# Mutating a minibinder against a Gaiella cupin domain

The starting design is an 89-residue minibinder that lays its fourth helix across a cupin domain-containing protein from Gaiella sp., with support from helix 3 and nearby loops.

Target sequence: MSYKALDADEMNVTWGTFRMVRHELGGTAFGLNQIDFPPYKVGPEHDEMQSGQEEIYYCISGSGTLTIDGDPVELRPGRYILVSPDAKRHPEAGEDGMSFICAGGVPGGVYEPWVPPEE

Starting binder sequence: MKKTPEEREVIRILKARFGALGIADEVLFELDLEQLKEFREILEDAVSMGASVSEVLMAAYFFLFDNGYLLDTSEPPFTARRLTPEERR

Predicted complex (target, then binder):
């Protein structure tokens, strides 16, 4: 099999909020989670120093705030936020809740464009 | 804070396996046997799913929240307090 596709509603929800998308699809190259918060839910403040991962947050629906080193940054559909491993961050959902994804990978990887063979 | 031998054994396992999460021992002593067993299962399940250490800490945070505790993750060792009625929404 060269691919696997799942809708979000086909994935397990763990800890009441998390779909571990990488795990559900069997990915091995980077982390990806979808997190669904009811209104006003607050996630734990943490950094990613133990993993070494930078993370990109993206809001699918609803809205909220990602507080990064004490700076509240709005998280809403259409906005992408890159967070370095050493920053302390926590998310908080607004009055309508928030569905968002968080993708993670270790800095130092490079994007490798295809170089066609010389002939 | 009187714990049965069975509760002490689950606490011992949690400390041995998950001590790196930074959760203070007294948080574990707040939980009854059913909660301790469930906590262990949730953390082991997260590990089996390939969770990062941060994701296992999130599993712990949300488990404790569902059981009426707010884990304070600002500085290790992480302590917990009882949720207020406002916070339980």
């Amino acid at each position: 099999m060269s691919y696997k596709a799942l809708d979000a509603d086909e994935m397990n929800v763990t800890w009441g909020t998390f779909r571990m998308v990488r795990h559900e699809l069997g990915g091995t190259a980077f982390g990806l989670n979808q997190i669904d918060f009811p209104p006003y839910k607050v996630g734990p403040e943490h950094d990613e120093m133990q993993s070494g991962q930078e993370e990109i947050y993206y809001c699918i629906s609803g809205s909220g705030t990602l507080t990064i080193d004490g700076d509240p940054v709005e998280l809403r559909p259409g906005r992408y936020i890159l967070v370095s491993p050493d920053a302390k961050r926590h998310p908080e959902a607004g009055e309508d809740g928030m569905s968002f994804i968080c993708a993670g990978g270790v800095p130092g990887g490079v994007y490798e464009p295809w170089v066609p063979p010389e002939e | 804070m009187k714990k049965t031998p069975e509760e002490r054994e689950v606490i011992r396992i949690l400390k041995a396996r998950f001590g790196a999460l930074g959760i203070a021992d007294e948080v574990l002593f707040e939980l009854d046997l059913e909660q301790l067993k469930e906590f262990r299962e949730i953390l082991e399940d997260a590990v089996s799913m390939g969770a990062s250490v941060s994701e296992v800490l999130m599993a712990a945070y949300f488990f404790l929240f569902d059981n009426g505790y707010l884990l304070d993750t600002s500085e290790p060792p992480f302590t917990a307090r009882r949720l207020t009625p406002e916070e339980r929404r």

Along helix 4, the binder's M58, A59 and F62 meet an aromatic patch formed by the target's W15, F18 and F37, while the binder's S54 and E55 hydrogen-bond to the target's E48 and N33. All structures and outcomes here are computed predictions, plausible but untested by experiment. Each mutant is made from the best design so far, called the template.

1. Binder V53 touches target Q50, E55 meets target W15 and N33, and F62 rests against target F18, F37, K41 and P44. Is binding better after V53I+E55K+F62W, or not? Not better; it is predicted to be about the same, and the template stays. I53 adds target W114, K55 forms salt bridges with the target's E48 and E55, and W62 trades target F18 for W15 and G43. Binder Y61 loses its hydrogen bond to target V42, so gains and losses may cancel.

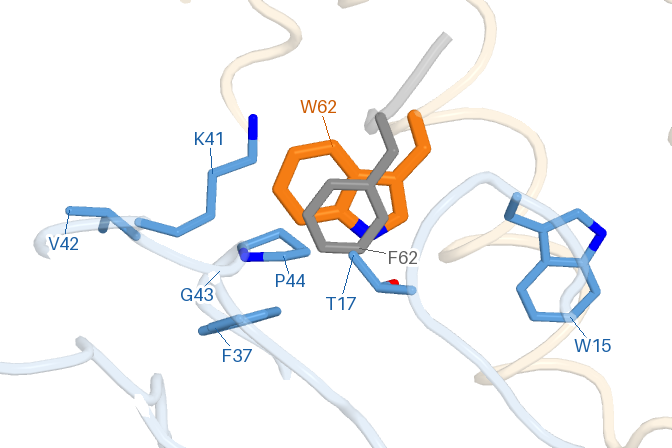
F62W near target W15, F37, K41 and P44, with the old side chain gray, the new one orange and target residues blue. The close-ups each come from a single predicted structure, whose polar contacts are dashed; the text goes by what most predictions agree on, which may be fewer bonds.

2. Binder A20 grazes target Q50, M49 lies against target T14, M20 and H23, and Y61 follows the target's V42–P44 loop. Does A20H+M49N+Y61I give the target a stronger partner than the template? No, a weaker one is predicted. No reliable pose emerges, but shortening the methionine and removing the aromatic ring could both cost packing.

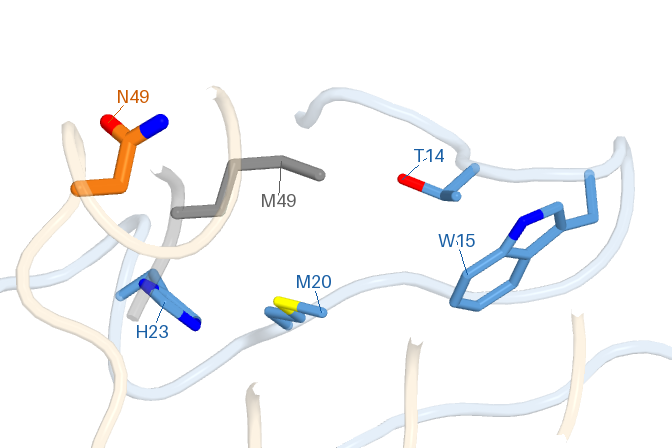
M49N beside target T14, W15, M20 and H23.

3. Binder D45 and F65 only brush target T14 and K41, respectively, while Y61 hydrogen-bonds to the backbone of target V42. What happens to binding in the D45E+Y61Q+F65N mutant? It is predicted to go down. The binder's placement is uncertain, though polar amides probably cover the target's K41–P44 loop less well than rings do.

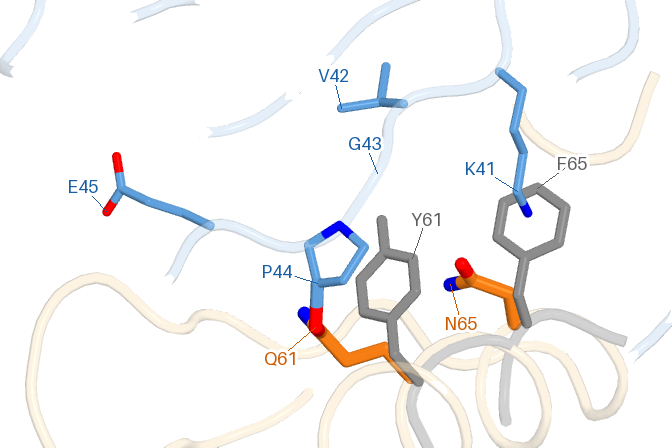
Y61Q+F65N along target K41 through E45.

4. Binder A20 and D45 make glancing contacts with target Q50 and T14, whereas F62 sits on target F18 and F37. Would skipping A20R+D45K+F62L mean missing a better binder? No, predicted binding declines sharply. Without a dependable pose, the effect of the lost ring cannot be separated from that of the added positive charges.

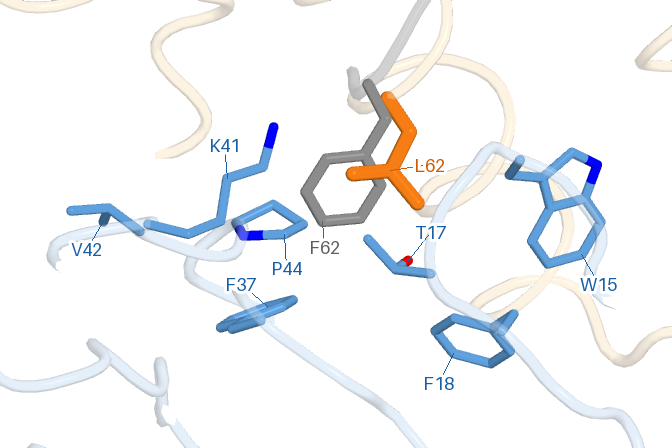
F62L among target W15, F18, F37, K41 and P44.

5. Binder G50 makes a backbone hydrogen bond to target R22, M58 contacts target F18 and H46, and S74 skims target E45 and K88. Would G50A+M58S+S74P bind better or worse than the template? Worse, by prediction, and its position is unresolved. Serine may leave a gap at 58, and the other mutations may restrict the binder's loops.

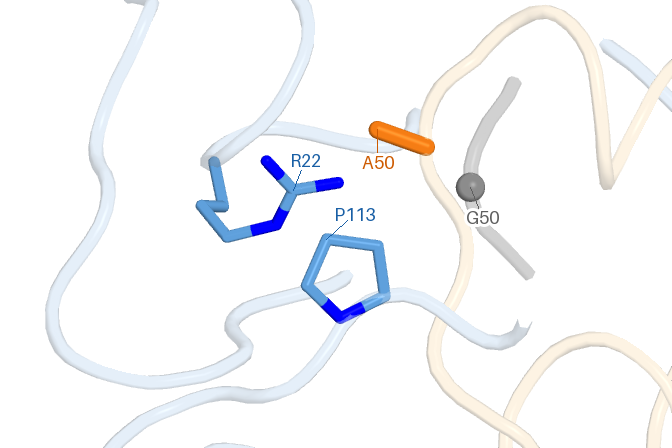
G50A near target R22 and P113.

6. Binder A16 has no lasting target contact, while A20 and F65 scarcely reach target Q50 and K41. Is binding better after A16L+A20W+F65W, or not? Better, the model predicts, and this becomes the template. W65 lies against target K41 and V42, and binder Y61 also gains packing on that valine, although backbone hydrogen bonds to target R22 disappear. Neither L16 nor W20 steadily touches the target, so the broader ring at 65 is a plausible contributor, but no mutant isolates it.

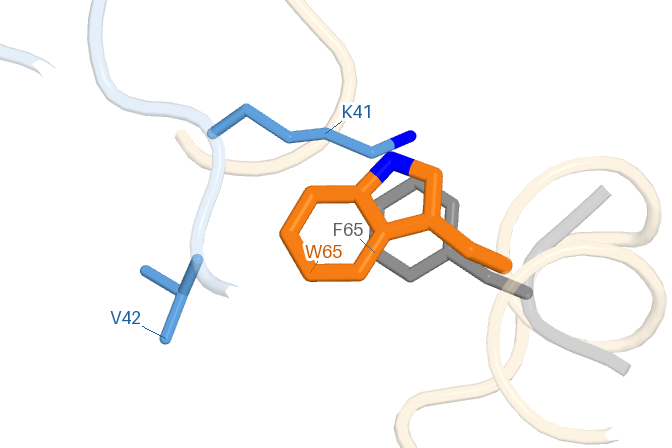
F65W beside target K41 and V42.

7. Binder M58 contacts target F18 and H46, W65 covers target K41 and V42, and T73 hydrogen-bonds to the backbone of target E45. Does M58T+W65M+T73R give the target a stronger partner? No, a far weaker one is predicted. There is no trustworthy pose to inspect, but smaller side chains at 58 and 65 may lose packing, and arginine may be too long to replace threonine's close hydrogen bond.

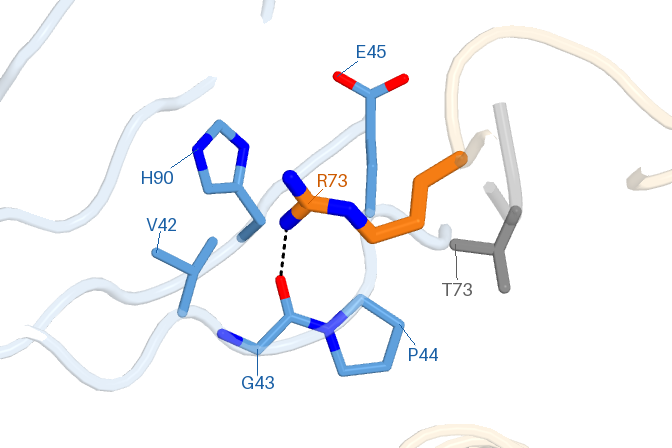
T73R near target V42 through E45 and H90.

8. Binder A59 touches target W15, and Y61 lies along target V42, G43 and P44, hydrogen-bonding to that loop's backbone. What happens to binding with A59Y+Y61F? It is expected to go up, and both mutations join the template. Y59 spans target W15, F18 and M20, probably covering hydrophobic surface that alanine cannot reach. F61 keeps the loop packing, suggesting that the hydroxyl is dispensable. Binder I42 also replaces A46 against target W15.

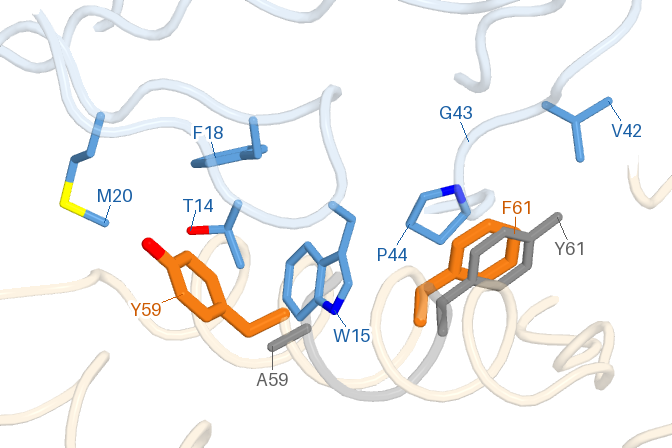
A59Y+Y61F with target W15, F18, M20 and V42 through P44.

9. Binder W20 makes no stable target contact, while F62 now nestles among target W15, T17, F18, F37, K41 and G43. Would passing over W20A+F62L mean missing a better binder? No, modelled binding falls steeply. The pose shifts, L62 reaches only target W15 and T17, and binder Y59 loses target W15. In this template, leucine probably leaves space unfilled near target F18 and F37, although W20A may contribute too.

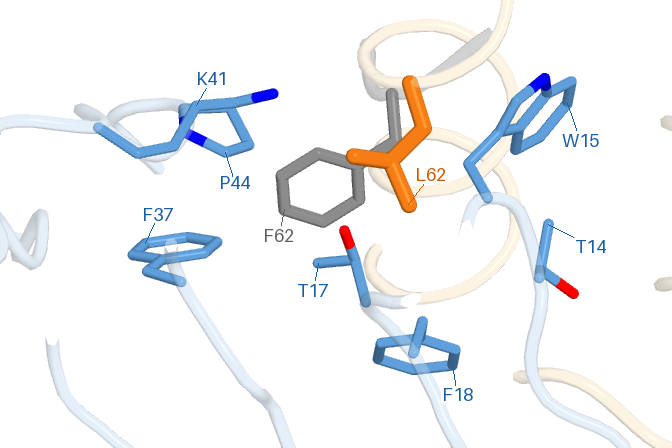
F62L amid target W15, T17, F18, F37 and K41.

10. Binder V53 touches target Q50, L57 grazes target H46, and F61 covers target V42 through P44. Would V53Y+L57F+F61M bind better or worse than the template? Worse, according to the model. In a shifted pose, Y53 engages target W114, M61 meets target P44 and H46, and F57 has no steady partner. Hydrogen bonds to target E48 and N33 vanish, so the new contacts apparently fail to repay the displacement.

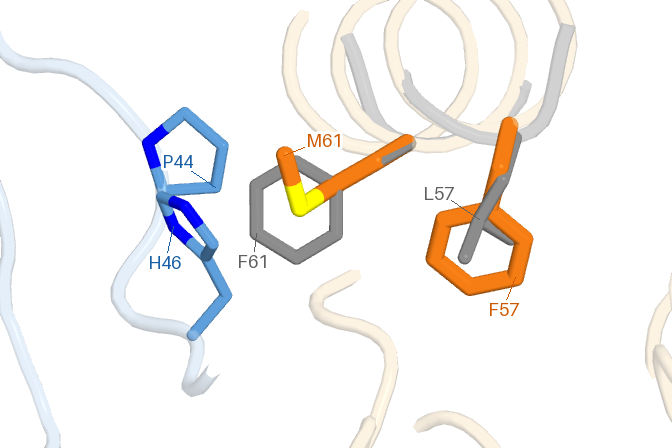
L57F+F61M near target P44 and H46, with the old binder laid onto the new pose.

11. Binder Y59 covers target W15, F18 and M20, and W65 leans on target K41 and V42. Is binding better after Y59M+W65K, or not? It is not; the prediction is far worse. M59 touches target T14 and F18, while K65 holds no lasting contact. Losing both rings likely strips away packing, and lysine may be unwelcome beside the target's positive K41.

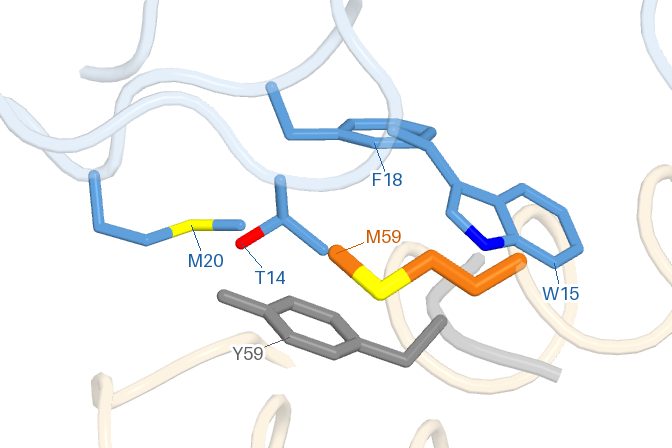
Y59M among target T14, W15, F18 and M20.

12. Binder I42 and D66 both touch target W15, while E55 contacts target M20 and hydrogen-bonds to target N33. Does I42M+E55Q+D66N make a stronger partner for the target? No, a much weaker one is computed. The mutant cannot be placed reliably, so contacts do not explain why such conservative changes cost so much.

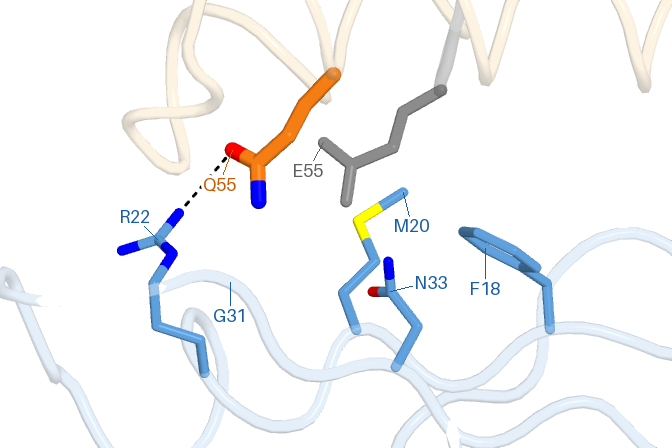
E55Q near target F18, M20, R22 and N33.

13. Binder Y59 lies on target W15, F18 and M20, while F61 and W65 line the target's K41–P44 loop. What happens to binding with Y59A+F61E+W65N? It is predicted to drop a long way. The pose is uncertain, but exchanging these rings for small or polar side chains probably removes much of the hydrophobic contact face.

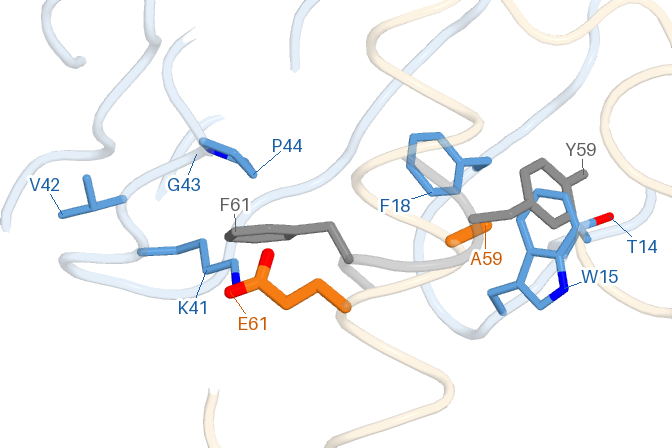
Y59A+F61E with target W15, F18 and K41 through P44.

14. Binder M58 touches target F18 and P44, F62 fills the space by target W15, F18 and F37, and F63 rests on target W15. Would skipping M58W+F62L+F63Q mean missing a better binder? Yes, it is predicted to bind better and becomes the template. W58 reaches target F18, I35, F37, G43, P44 and P91, L62 contacts target W15, T17 and F18, and Q63 adds a hydrogen bond to target W15. Tryptophan seems to take over space from F62, which could explain why leucine is tolerated here but not in mutants 4 and 9.

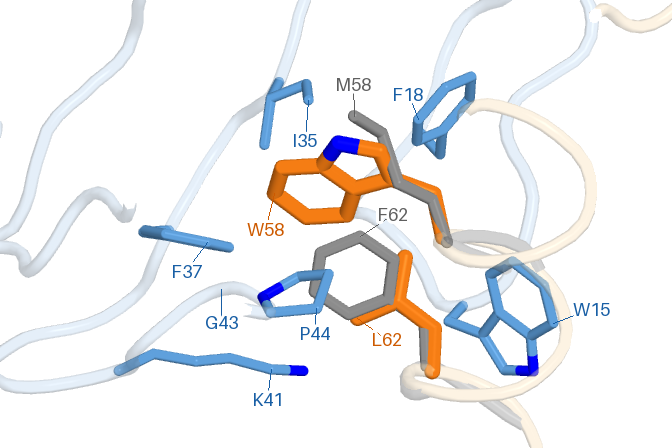
M58W+F62L among target W15, F18, I35, F37 and P44.

15. Binder E55 meets target M20 and N33, L62 touches target W15, T17 and F18, and T73 hydrogen-bonds to the backbone of target E45. Would E55D+L62M+T73I bind better or worse than the template? Far worse, by prediction. D55 keeps the bond to target N33 but loses M20, and M62 retains only target W15. I73 touches target P44 and H46 but has no hydroxyl for the backbone bond. These losses probably add up.

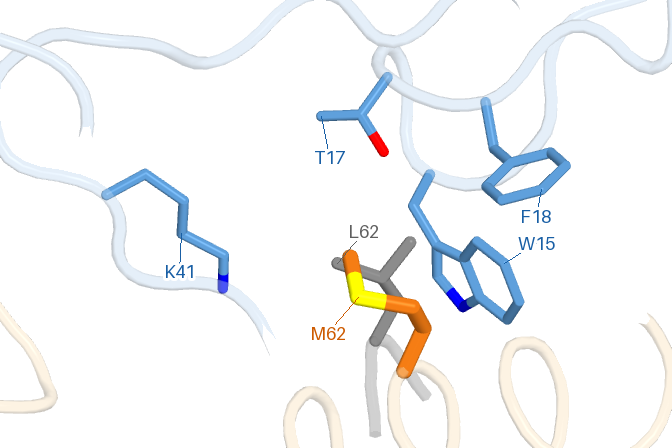
L62M beside target W15, T17, F18 and K41.

16. Binder M49 lies against target M20 and H23, S54 hydrogen-bonds to target E48, and L57 brushes target E45 and H46. Is binding better after M49Q+S54R+L57Q, or not? It is predicted to be much worse, with no clear pose. Arginine could complement target E48 in charge yet be too bulky for serine's place, and the glutamines may weaken hydrophobic packing.

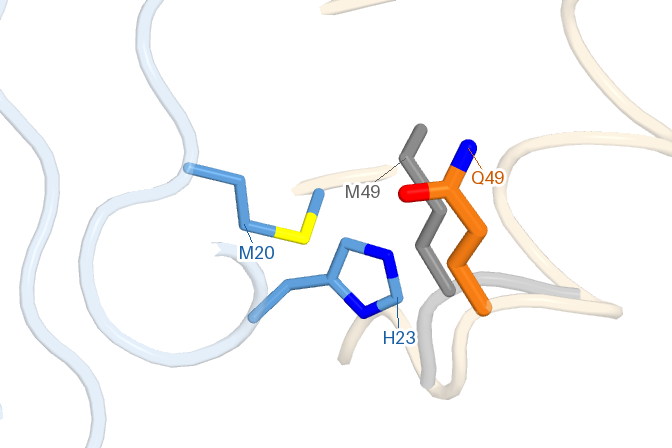
M49Q near target M20 and H23, with the mutant laid onto the template's pose.

The best design is mutant 14, which carries A16L+A20W+M58W+A59Y+Y61F+F62L+F63Q+F65W. Its interface is modelled with confidence, and it is predicted to bind far better than the starting design.

Final binder sequence: MKKTPEEREVIRILKLRFGWLGIADEVLFELDLEQLKEFREILEDAVSMGASVSEVLWYAFLQLWDNGYLLDTSEPPFTARRLTPEERR

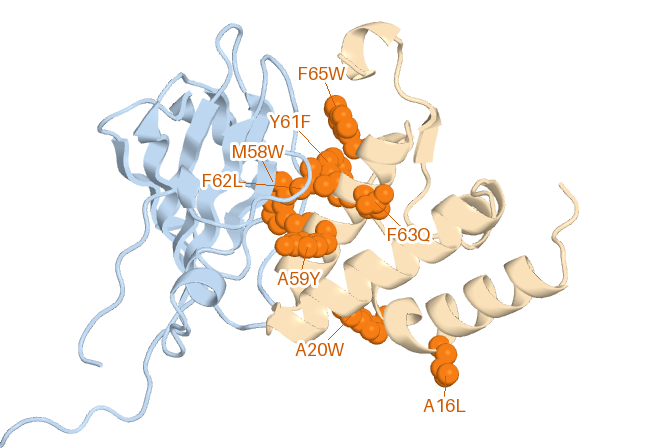
The final complex, with the target pale blue, the binder pale orange and side chains that differ from the start as orange spheres.

For this target, the predictions favor a helix bearing large aromatic side chains. Tryptophan at binder position 58 reaches the target's strand residues F18, I35 and F37, and tyrosine at 59 covers target W15, F18 and M20. Phenylalanine at 61 and tryptophan at 65 suit the target's K41–P44 loop. Position 62 favors an aromatic ring, with leucine succeeding only alongside binder W58 and Q63, the latter hydrogen-bonding to target W15.

Around that core, the predictions favor keeping binder M49 against target M20 and H23, and G50 beside target R22. They also favor the hydrogen bonds from binder S54, E55 and T73 to the target's E48, N33 and E45 backbone, although lysine at 55 appears tolerable. They disfavor small or polar replacements for the core rings, shrinking position 58, and giving up the short hydroxyl side chains at 54 and 73. Because every mutant combines changes, each preference is an inference that may depend on its neighbors.